User: The target is the small subunit of a bacterial nitrite reductase (NAD(P)H).

Target sequence: MERLIKVGNCQDIPQGEGRRYFLNGEAVGVFNLGNKIFAISNLCPHLGGPLSDGLILGEEVVCPLHYRKVNLKTGCVKNEYEKVRTYEVVLKNGEIYLKS

Starting binder: QNIIFGEKGATKYNVTALVDALGDVPRSTKKELFRVYYEKVEERNEQGEIDREDLSAEEVLEILKELLNDPRLSPASRRLLERMIRELERELQ

Folding the sequences together gives this model.
Amino acid sequence: MERLIKVGNCQDIPQGEGRRYFLNGEAVGVFNLGNKIFAISNLCPHLGGPLSDGLILGEEVVCPLHYRKVNLKTGCVKNEYEKVRTYEVVLKNGEIYLKS
Amino acid sequence: QNIIFGEKGATKYNVTALVDALGDVPRSTKKELFRVYYEKVEERNEQGEIDREDLSAEEVLEILKELLNDPRLSPASRRLLERMIRELERELQ
Repeated sequence: MERLIKVGNCQDIPQGEGRRYFLNGEAVGVFNLGNKIFAISNLCPHLGGPLSDGLILGEEVVCPLHYRKVNLKTGCVKNEYEKVRTYEVVLKNGEIYLKS
Repeated sequence: QNIIFGEKGATKYNVTALVDALGDVPRSTKKELFRVYYEKVEERNEQGEIDREDLSAEEVLEILKELLNDPRLSPASRRLLERMIRELERELQ
């Protein structure tokens, strides 16, 4: 059963930045690229680096710990087998909702 | 006194952990410096000069000193950079 769960407000995420939110106790990174907002699991699969603190380059985020690149659209880690969960994002009146 | 990070007690000098050890640094300042630093690291990695996942303290220090002259840094980021350089130099003595 899919439903929309509010996690935050887009005014809190400047363009080019990410923020950490929680969905059912799981950390989710939400990233504002200006023309689109992406949401992925916030834990880098390598050593659990907080992706929301990473650097956004194009549609990728660079993990701050060991610089692994995670694609924000697909969740794939560049040149690695690993992948992070992605979430569908819905914006309503400036509020950010994730499909659980 | 080495800065130790990671699961293996690694002494690899990770700029993010160094910044966190200095404490009380605004998020925007951390992100600005990290962006500029990462771009330099990636450049040297692509040239084969370093391994971005296994940097020595001396390699990190060299990169940080190069950034002192980078016009992209705000005054706050430059002050943070200077603090990081001093701390790392102290560790290398």

Expert: Every structure and change in binding discussed here is a computational prediction, not an observation.

User: Binder Lys31, in helix 2, hydrogen-bonds to the backbone of target Ser52. What does Lys31 to Leu do?

Expert: Predicted affinity is higher, making this the best design so far. Leucine rests against target Glu17, while binder Arg27 takes over the bond to Ser52. The binder probably benefits from adding packing while keeping that backbone group satisfied.

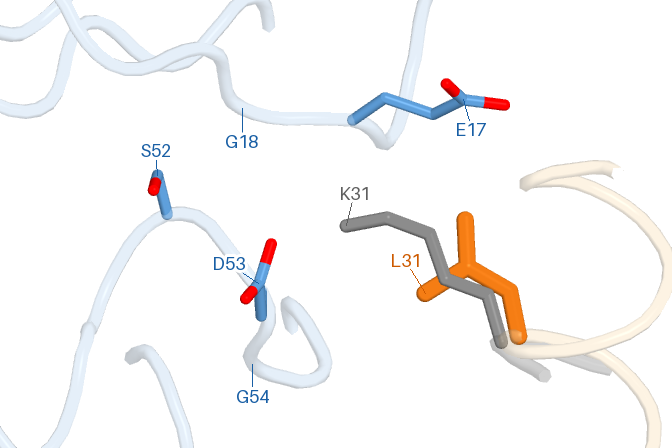
Lys31 to Leu, with the old side chain gray, the new one orange, and target residues including Glu17 and Ser52 blue. Only one of the repeated predictions is pictured each time, with dashes for its possible hydrogen bonds; the discussion ignores those that don't recur across predictions.

User: Binder Phe34, also in helix 2, lies against target Gly54, Leu55, Pro64 and Tyr67. What about Phe34 to Tyr?

Expert: Predicted affinity is much lower, and the variant cannot be placed reliably on the target. The added hydroxyl may lack room or a partner in this largely nonpolar patch.

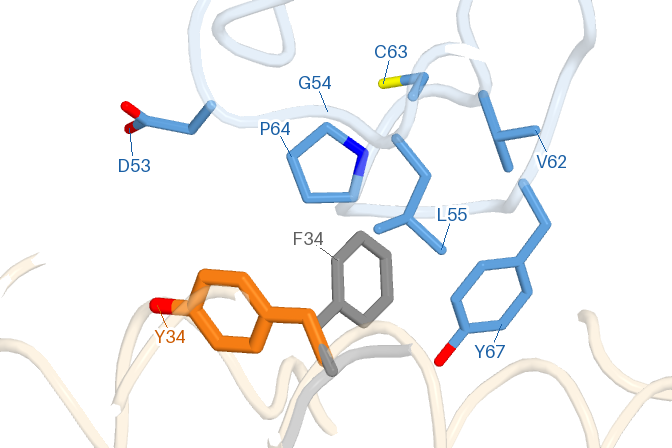
Phe34 to Tyr, overlaid on the earlier pose beside target Gly54, Leu55, Pro64 and Tyr67.

User: And Phe34 to Ile, at the same patch?

Expert: This also gives much lower predicted affinity, with no dependable binding arrangement. A shorter, branched side chain probably cannot cover the surface that the flat ring spans.

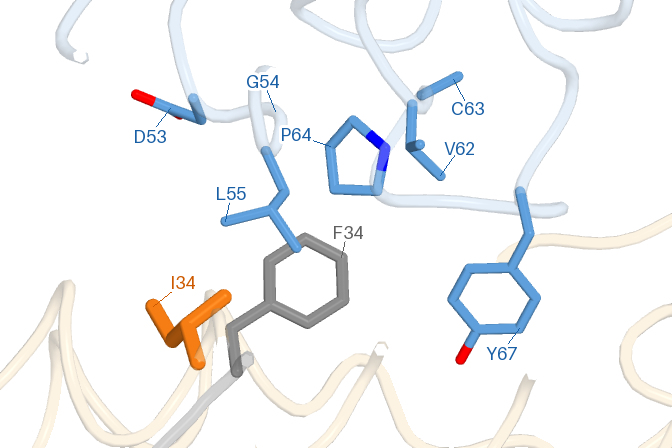
Phe34 to Ile, with target Gly54, Leu55, Pro64 and Tyr67.

User: Binder Tyr37, a turn further along, only grazes target Tyr67. How does Tyr37 to Arg fare?

Expert: Predicted affinity is far lower, and the binder's placement becomes uncertain. So slight a contact does not explain the loss; the ring may support the binder's own structure.

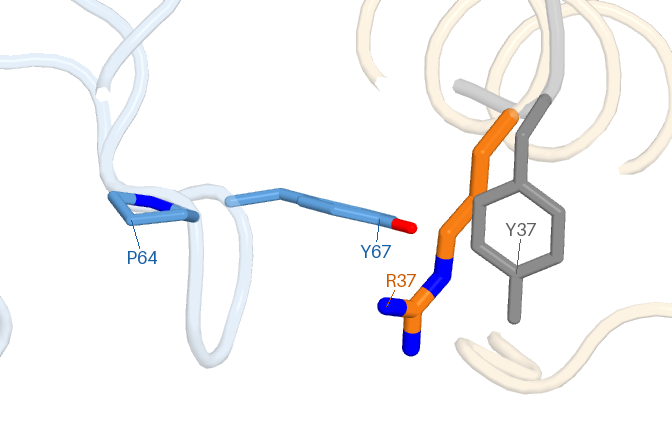
Tyr37 to Arg, with target Pro64 and Tyr67.

User: Back at the ring that meets target Leu55 and Pro64, what does Phe34 to Arg do?

Expert: It leaves predicted affinity much lower. No trustworthy complex emerges, plausibly because burying a charge among nonpolar groups is costly.

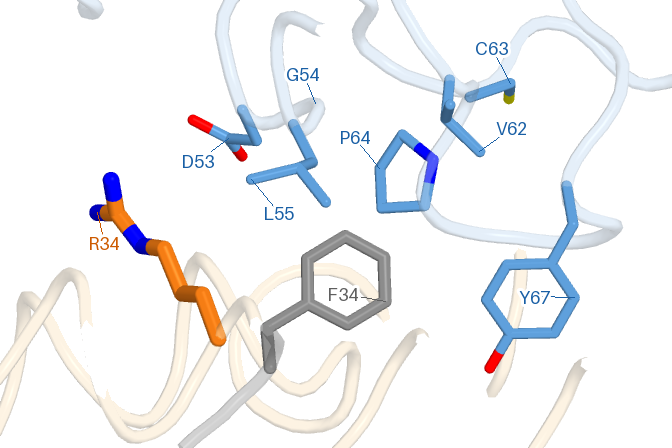
Phe34 to Arg, with target Leu55, Pro64 and Tyr67.

User: What about Phe34 to Leu, against those same residues?

Expert: Again predicted affinity is much lower, with no reliable pose. Leucine is hydrophobic too, which suggests that the patch needs phenylalanine's shape as well as its nonpolar character.

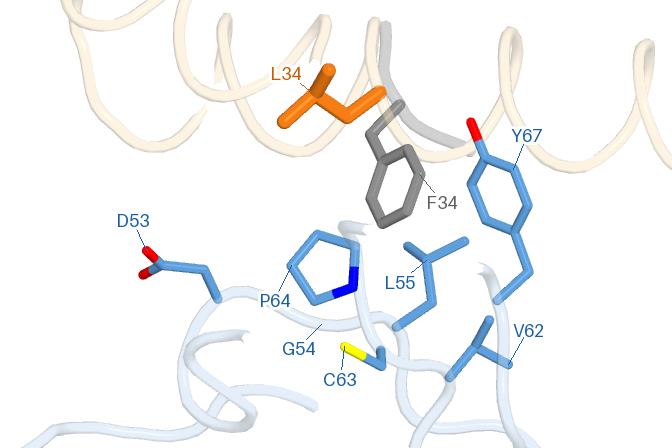
Phe34 to Leu, overlaid on the earlier pose beside target Leu55, Pro64 and Tyr67.

User: The binder's own Leu55, in a loop, brushes target Tyr67. What happens with Leu55 to Gln?

Expert: Predicted affinity is much higher, so Gln55 joins Leu31 in the best design so far. Glutamine still hardly meets Tyr67, but binder Asn14 gains hydrogen bonds to the backbones of target Pro64 and Leu65. The local contact does not explain the gain; a polar loop residue may let the binder settle differently.

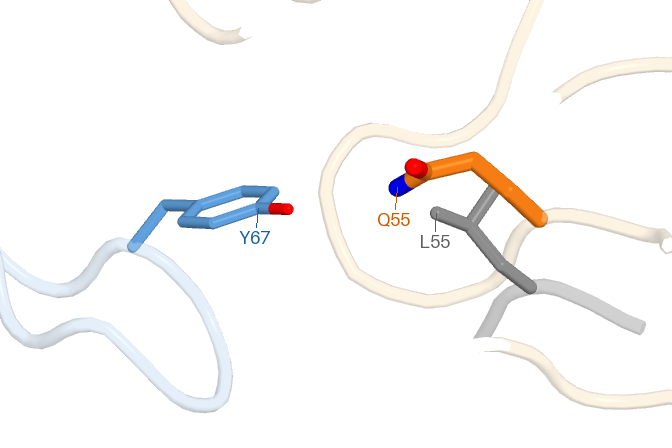
Binder Leu55 to Gln, with target Tyr67.

User: Binder Arg27, in helix 2, now forms salt bridges with target Glu17 and Asp53 and hydrogen bonds to the backbones of Gly18 and Ser52. It also lies against the target's like-charged Arg19. What does Arg27 to Glu do?

Expert: The variant has far lower predicted affinity and no well-defined placement. Glutamate might suit Arg19, but it probably faces repulsion from both acidic residues and cannot donate the backbone hydrogen bonds.

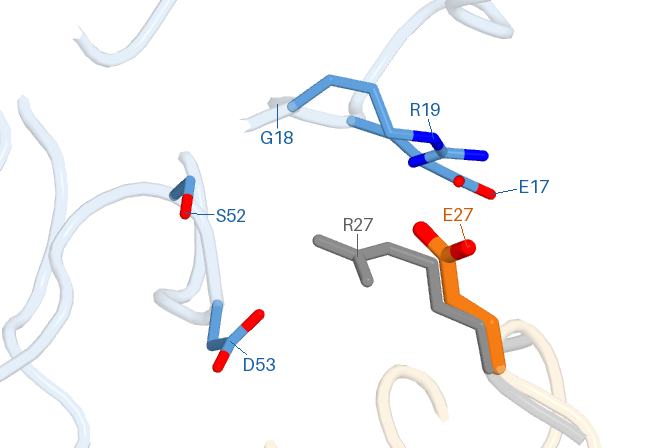
Arg27 to Glu, overlaid on the earlier pose beside target Glu17, Arg19 and Asp53.

User: Binder Arg35, in helix 2, leans on target Leu55. How about Arg35 to Ile?

Expert: Predicted affinity is much lower, and the complex is too uncertain to read contacts from. Arginine's long, flexible chain may reach Leu55 where isoleucine cannot.

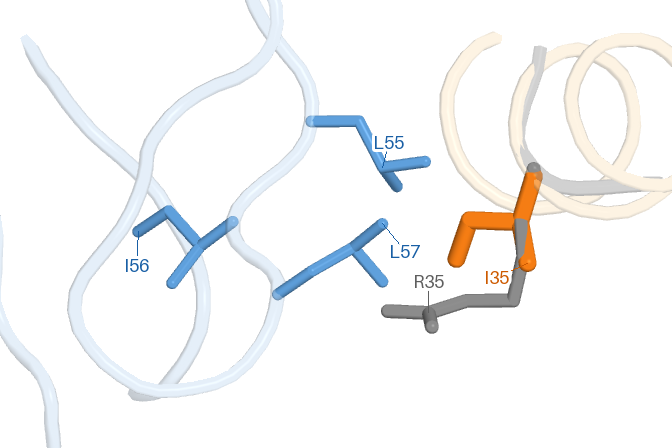
Arg35 to Ile, overlaid on the earlier pose beside target Leu55, Ile56 and Leu57.

User: Binder Asn14, in helix 1, hydrogen-bonds to the target backbone at Pro64 and Leu65. What follows from Asn14 to Arg?

Expert: Predicted affinity is about the same, so Asn14 stays. Arginine loses the Pro64 bond, keeps the Leu65 bond, adds one to target His66 and lies against both Leu65 and His66. The gains and losses appear to cancel.

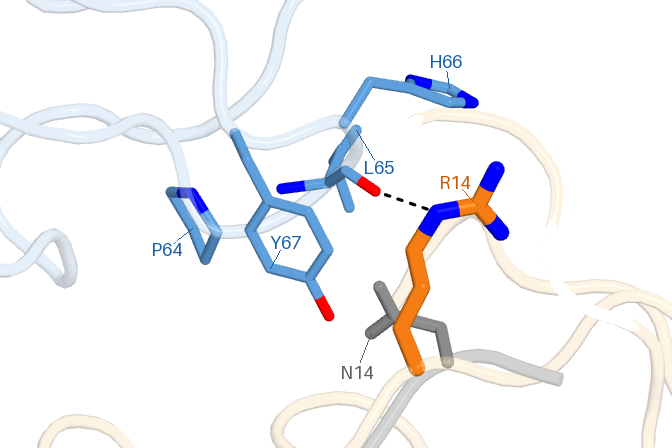
Asn14 to Arg, with target Pro64, Leu65 and His66.

User: Binder Glu53, in a loop, contacts target His66 and forms a salt bridge with target Arg68. What does Glu53 to Lys do?

Expert: Predicted affinity comes out lower. Lysine finds a salt bridge with target Glu80 but puts a positive charge near Arg68. The new pairing probably fails to repay turning an attraction into a repulsion.

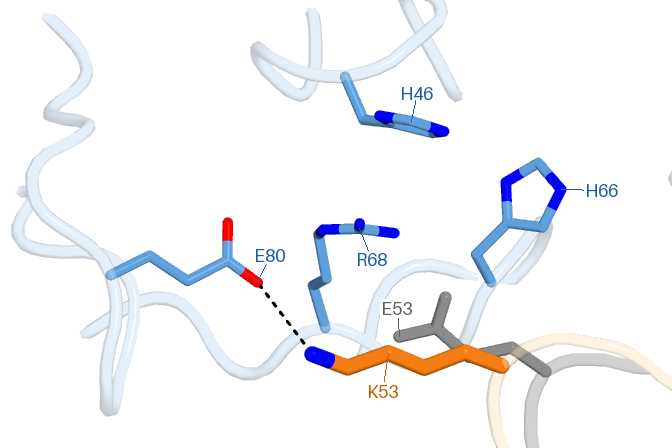
Glu53 to Lys, with target His66, Arg68 and Glu80.

User: Binder Val36, in helix 2, has no consistent contact with the target. And Val36 to Leu?

Expert: Predicted affinity is essentially unchanged, and the mutation is not kept. Leucine makes no lasting contact either, which is probably why this conservative swap matters little.

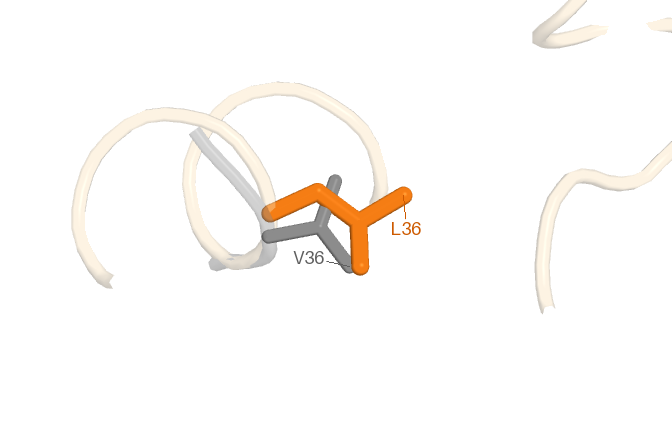
Val36 to Leu, with no target residue near enough to show.

User: Binder Arg52, in a loop, rests on target Tyr67. What about Arg52 to His?

Expert: There is little change in predicted affinity, so Arg52 remains. Histidine only skims target His66 and Tyr67, suggesting that arginine's packing here contributes little.

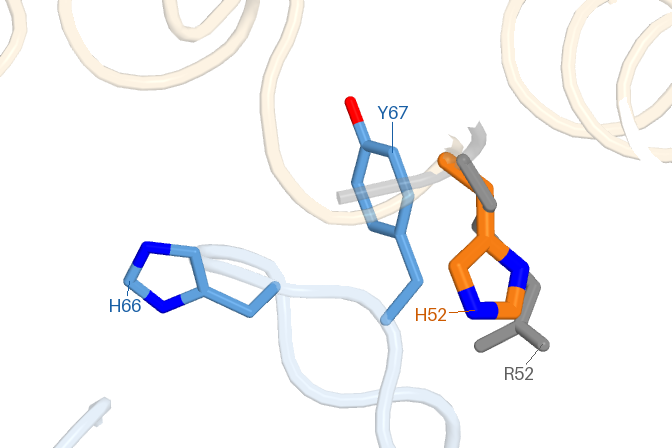
Arg52 to His, with target His66 and Tyr67.

User: Returning to the binder arginine that bridges target Glu17 and Asp53, how does Arg27 to Asn fare?

Expert: Predicted affinity is lower. Asparagine hydrogen-bonds to Glu17, but the salt bridges and backbone bonds are gone, and binder Asp20 now sits near the like-charged target Asp53. Losing both reach and positive charge is the likely cost.

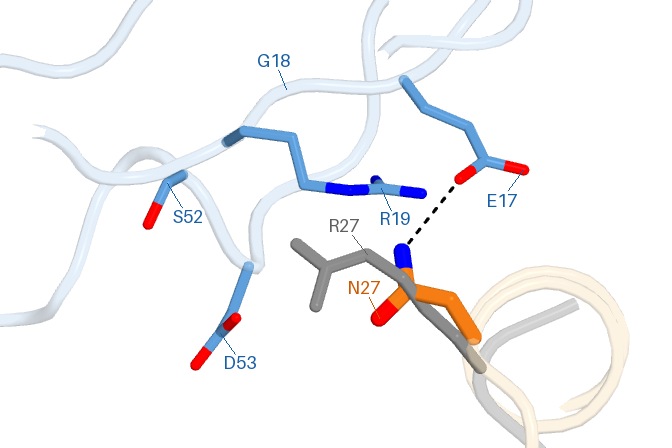
Arg27 to Asn, with target Glu17, Ser52 and Asp53.

User: And Arg27 to Ala, beside the same acidic pair?

Expert: Predicted affinity is much lower, with no credible docking arrangement. A methyl group can replace none of arginine's polar contacts, which may explain a larger loss than with asparagine.

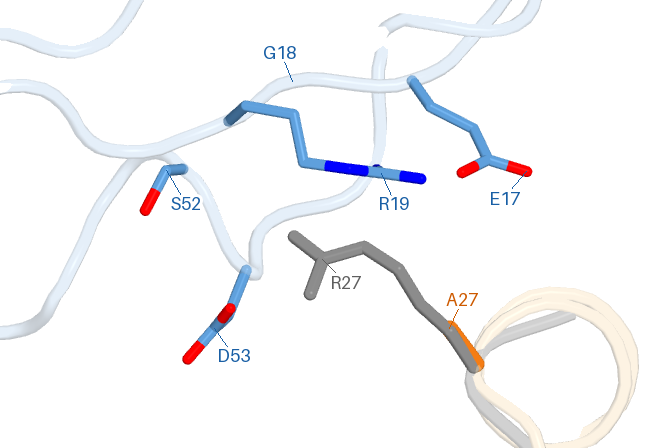
Arg27 to Ala, overlaid on the earlier pose beside target Glu17, Ser52 and Asp53.

User: Binder Thr16, in helix 1, sits against target Pro64. What does Thr16 to Met do?

Expert: It gives higher predicted affinity, and Met16 enters the best design so far. Methionine also contacts Pro64, while binder Tyr38 gains a hydrogen bond to target Lys69. The longer nonpolar chain may fit the proline ring better or shift the binder slightly.

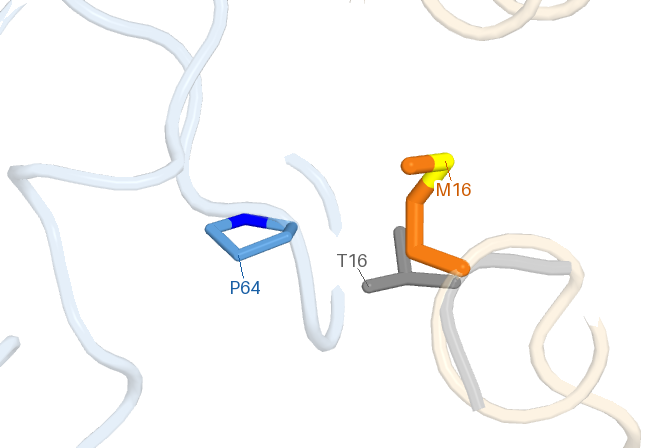
Thr16 to Met, with target Pro64.

User: Binder Lys12, also in helix 1, makes no sustained target contact. What happens with Lys12 to Phe?

Expert: Predicted affinity is higher, and the mutation is kept. Phenylalanine only brushes target Tyr67, but the contacts around it rearrange. Binder Tyr13 now lies against target Pro50 and hydrogen-bonds to target Asp53, and the backbone of binder Lys8 bonds to target His66. Meanwhile, binder Asn14 loses its bonds to the target backbone, and binder Met16 leaves target Pro64. The benefit seems indirect, perhaps from a reseating of helix 1.

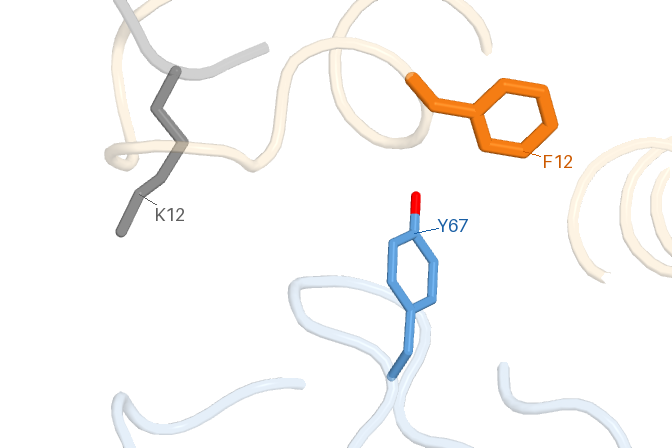
Lys12 to Phe beside target Tyr67, with the old binder overlaid on the new pose.

User: Which design is best overall?

Expert: It combines Lys31 to Leu, Leu55 to Gln, Thr16 to Met and Lys12 to Phe, and its predicted affinity is much higher than the starting binder's.

Final sequence: QNIIFGEKGATFYNVMALVDALGDVPRSTKLELFRVYYEKVEERNEQGEIDREDQSAEEVLEILKELLNDPRLSPASRRLLERMIRELERELQ

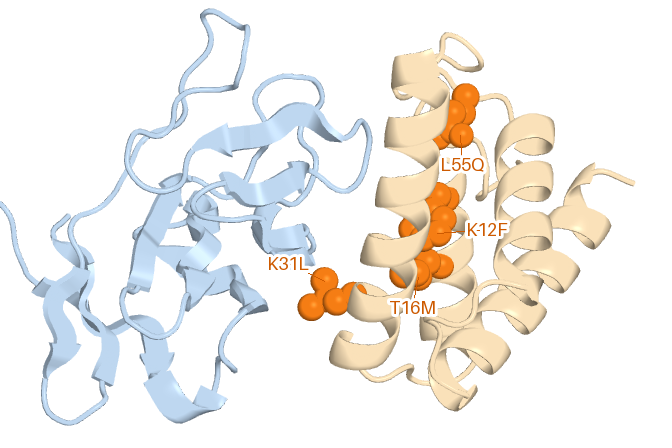
The whole final complex, with the target pale blue, the binder pale orange and side chains that differ from the start as orange spheres.

User: What does this target want from a binder?

Expert: The predictions favor a nonpolar center flanked by matched charges. In the confidently modelled final complex, binder Phe34 covers target Gly54, Leu55, Pro64 and Tyr67, with binder Arg35, Tyr38 and Val41 extending the packing. On one side, binder position 27 favors a long, positive hydrogen-bond donor, arginine, for target Asp53 and the Ser52 backbone, with binder Leu31 against target Glu17. On the other, binder position 53 favors glutamate over lysine opposite target Arg68.

Helix 1 contributes through Tyr13, which meets target Pro50, Asp53, Pro64 and Leu65, although no variant tests it. Binder Phe12, Met16 and Gln55 each raise predicted affinity when introduced, yet end up with little direct contact, so their value may depend on this scaffold. Binder positions 14, 36 and 52 tolerate the one substitution tried at each.

The predictions argue against reversing the charge at binder positions 27 or 53, shortening Arg27, making Arg35 an isoleucine or Tyr37 an arginine, and replacing Phe34, even with something as similar as tyrosine or leucine.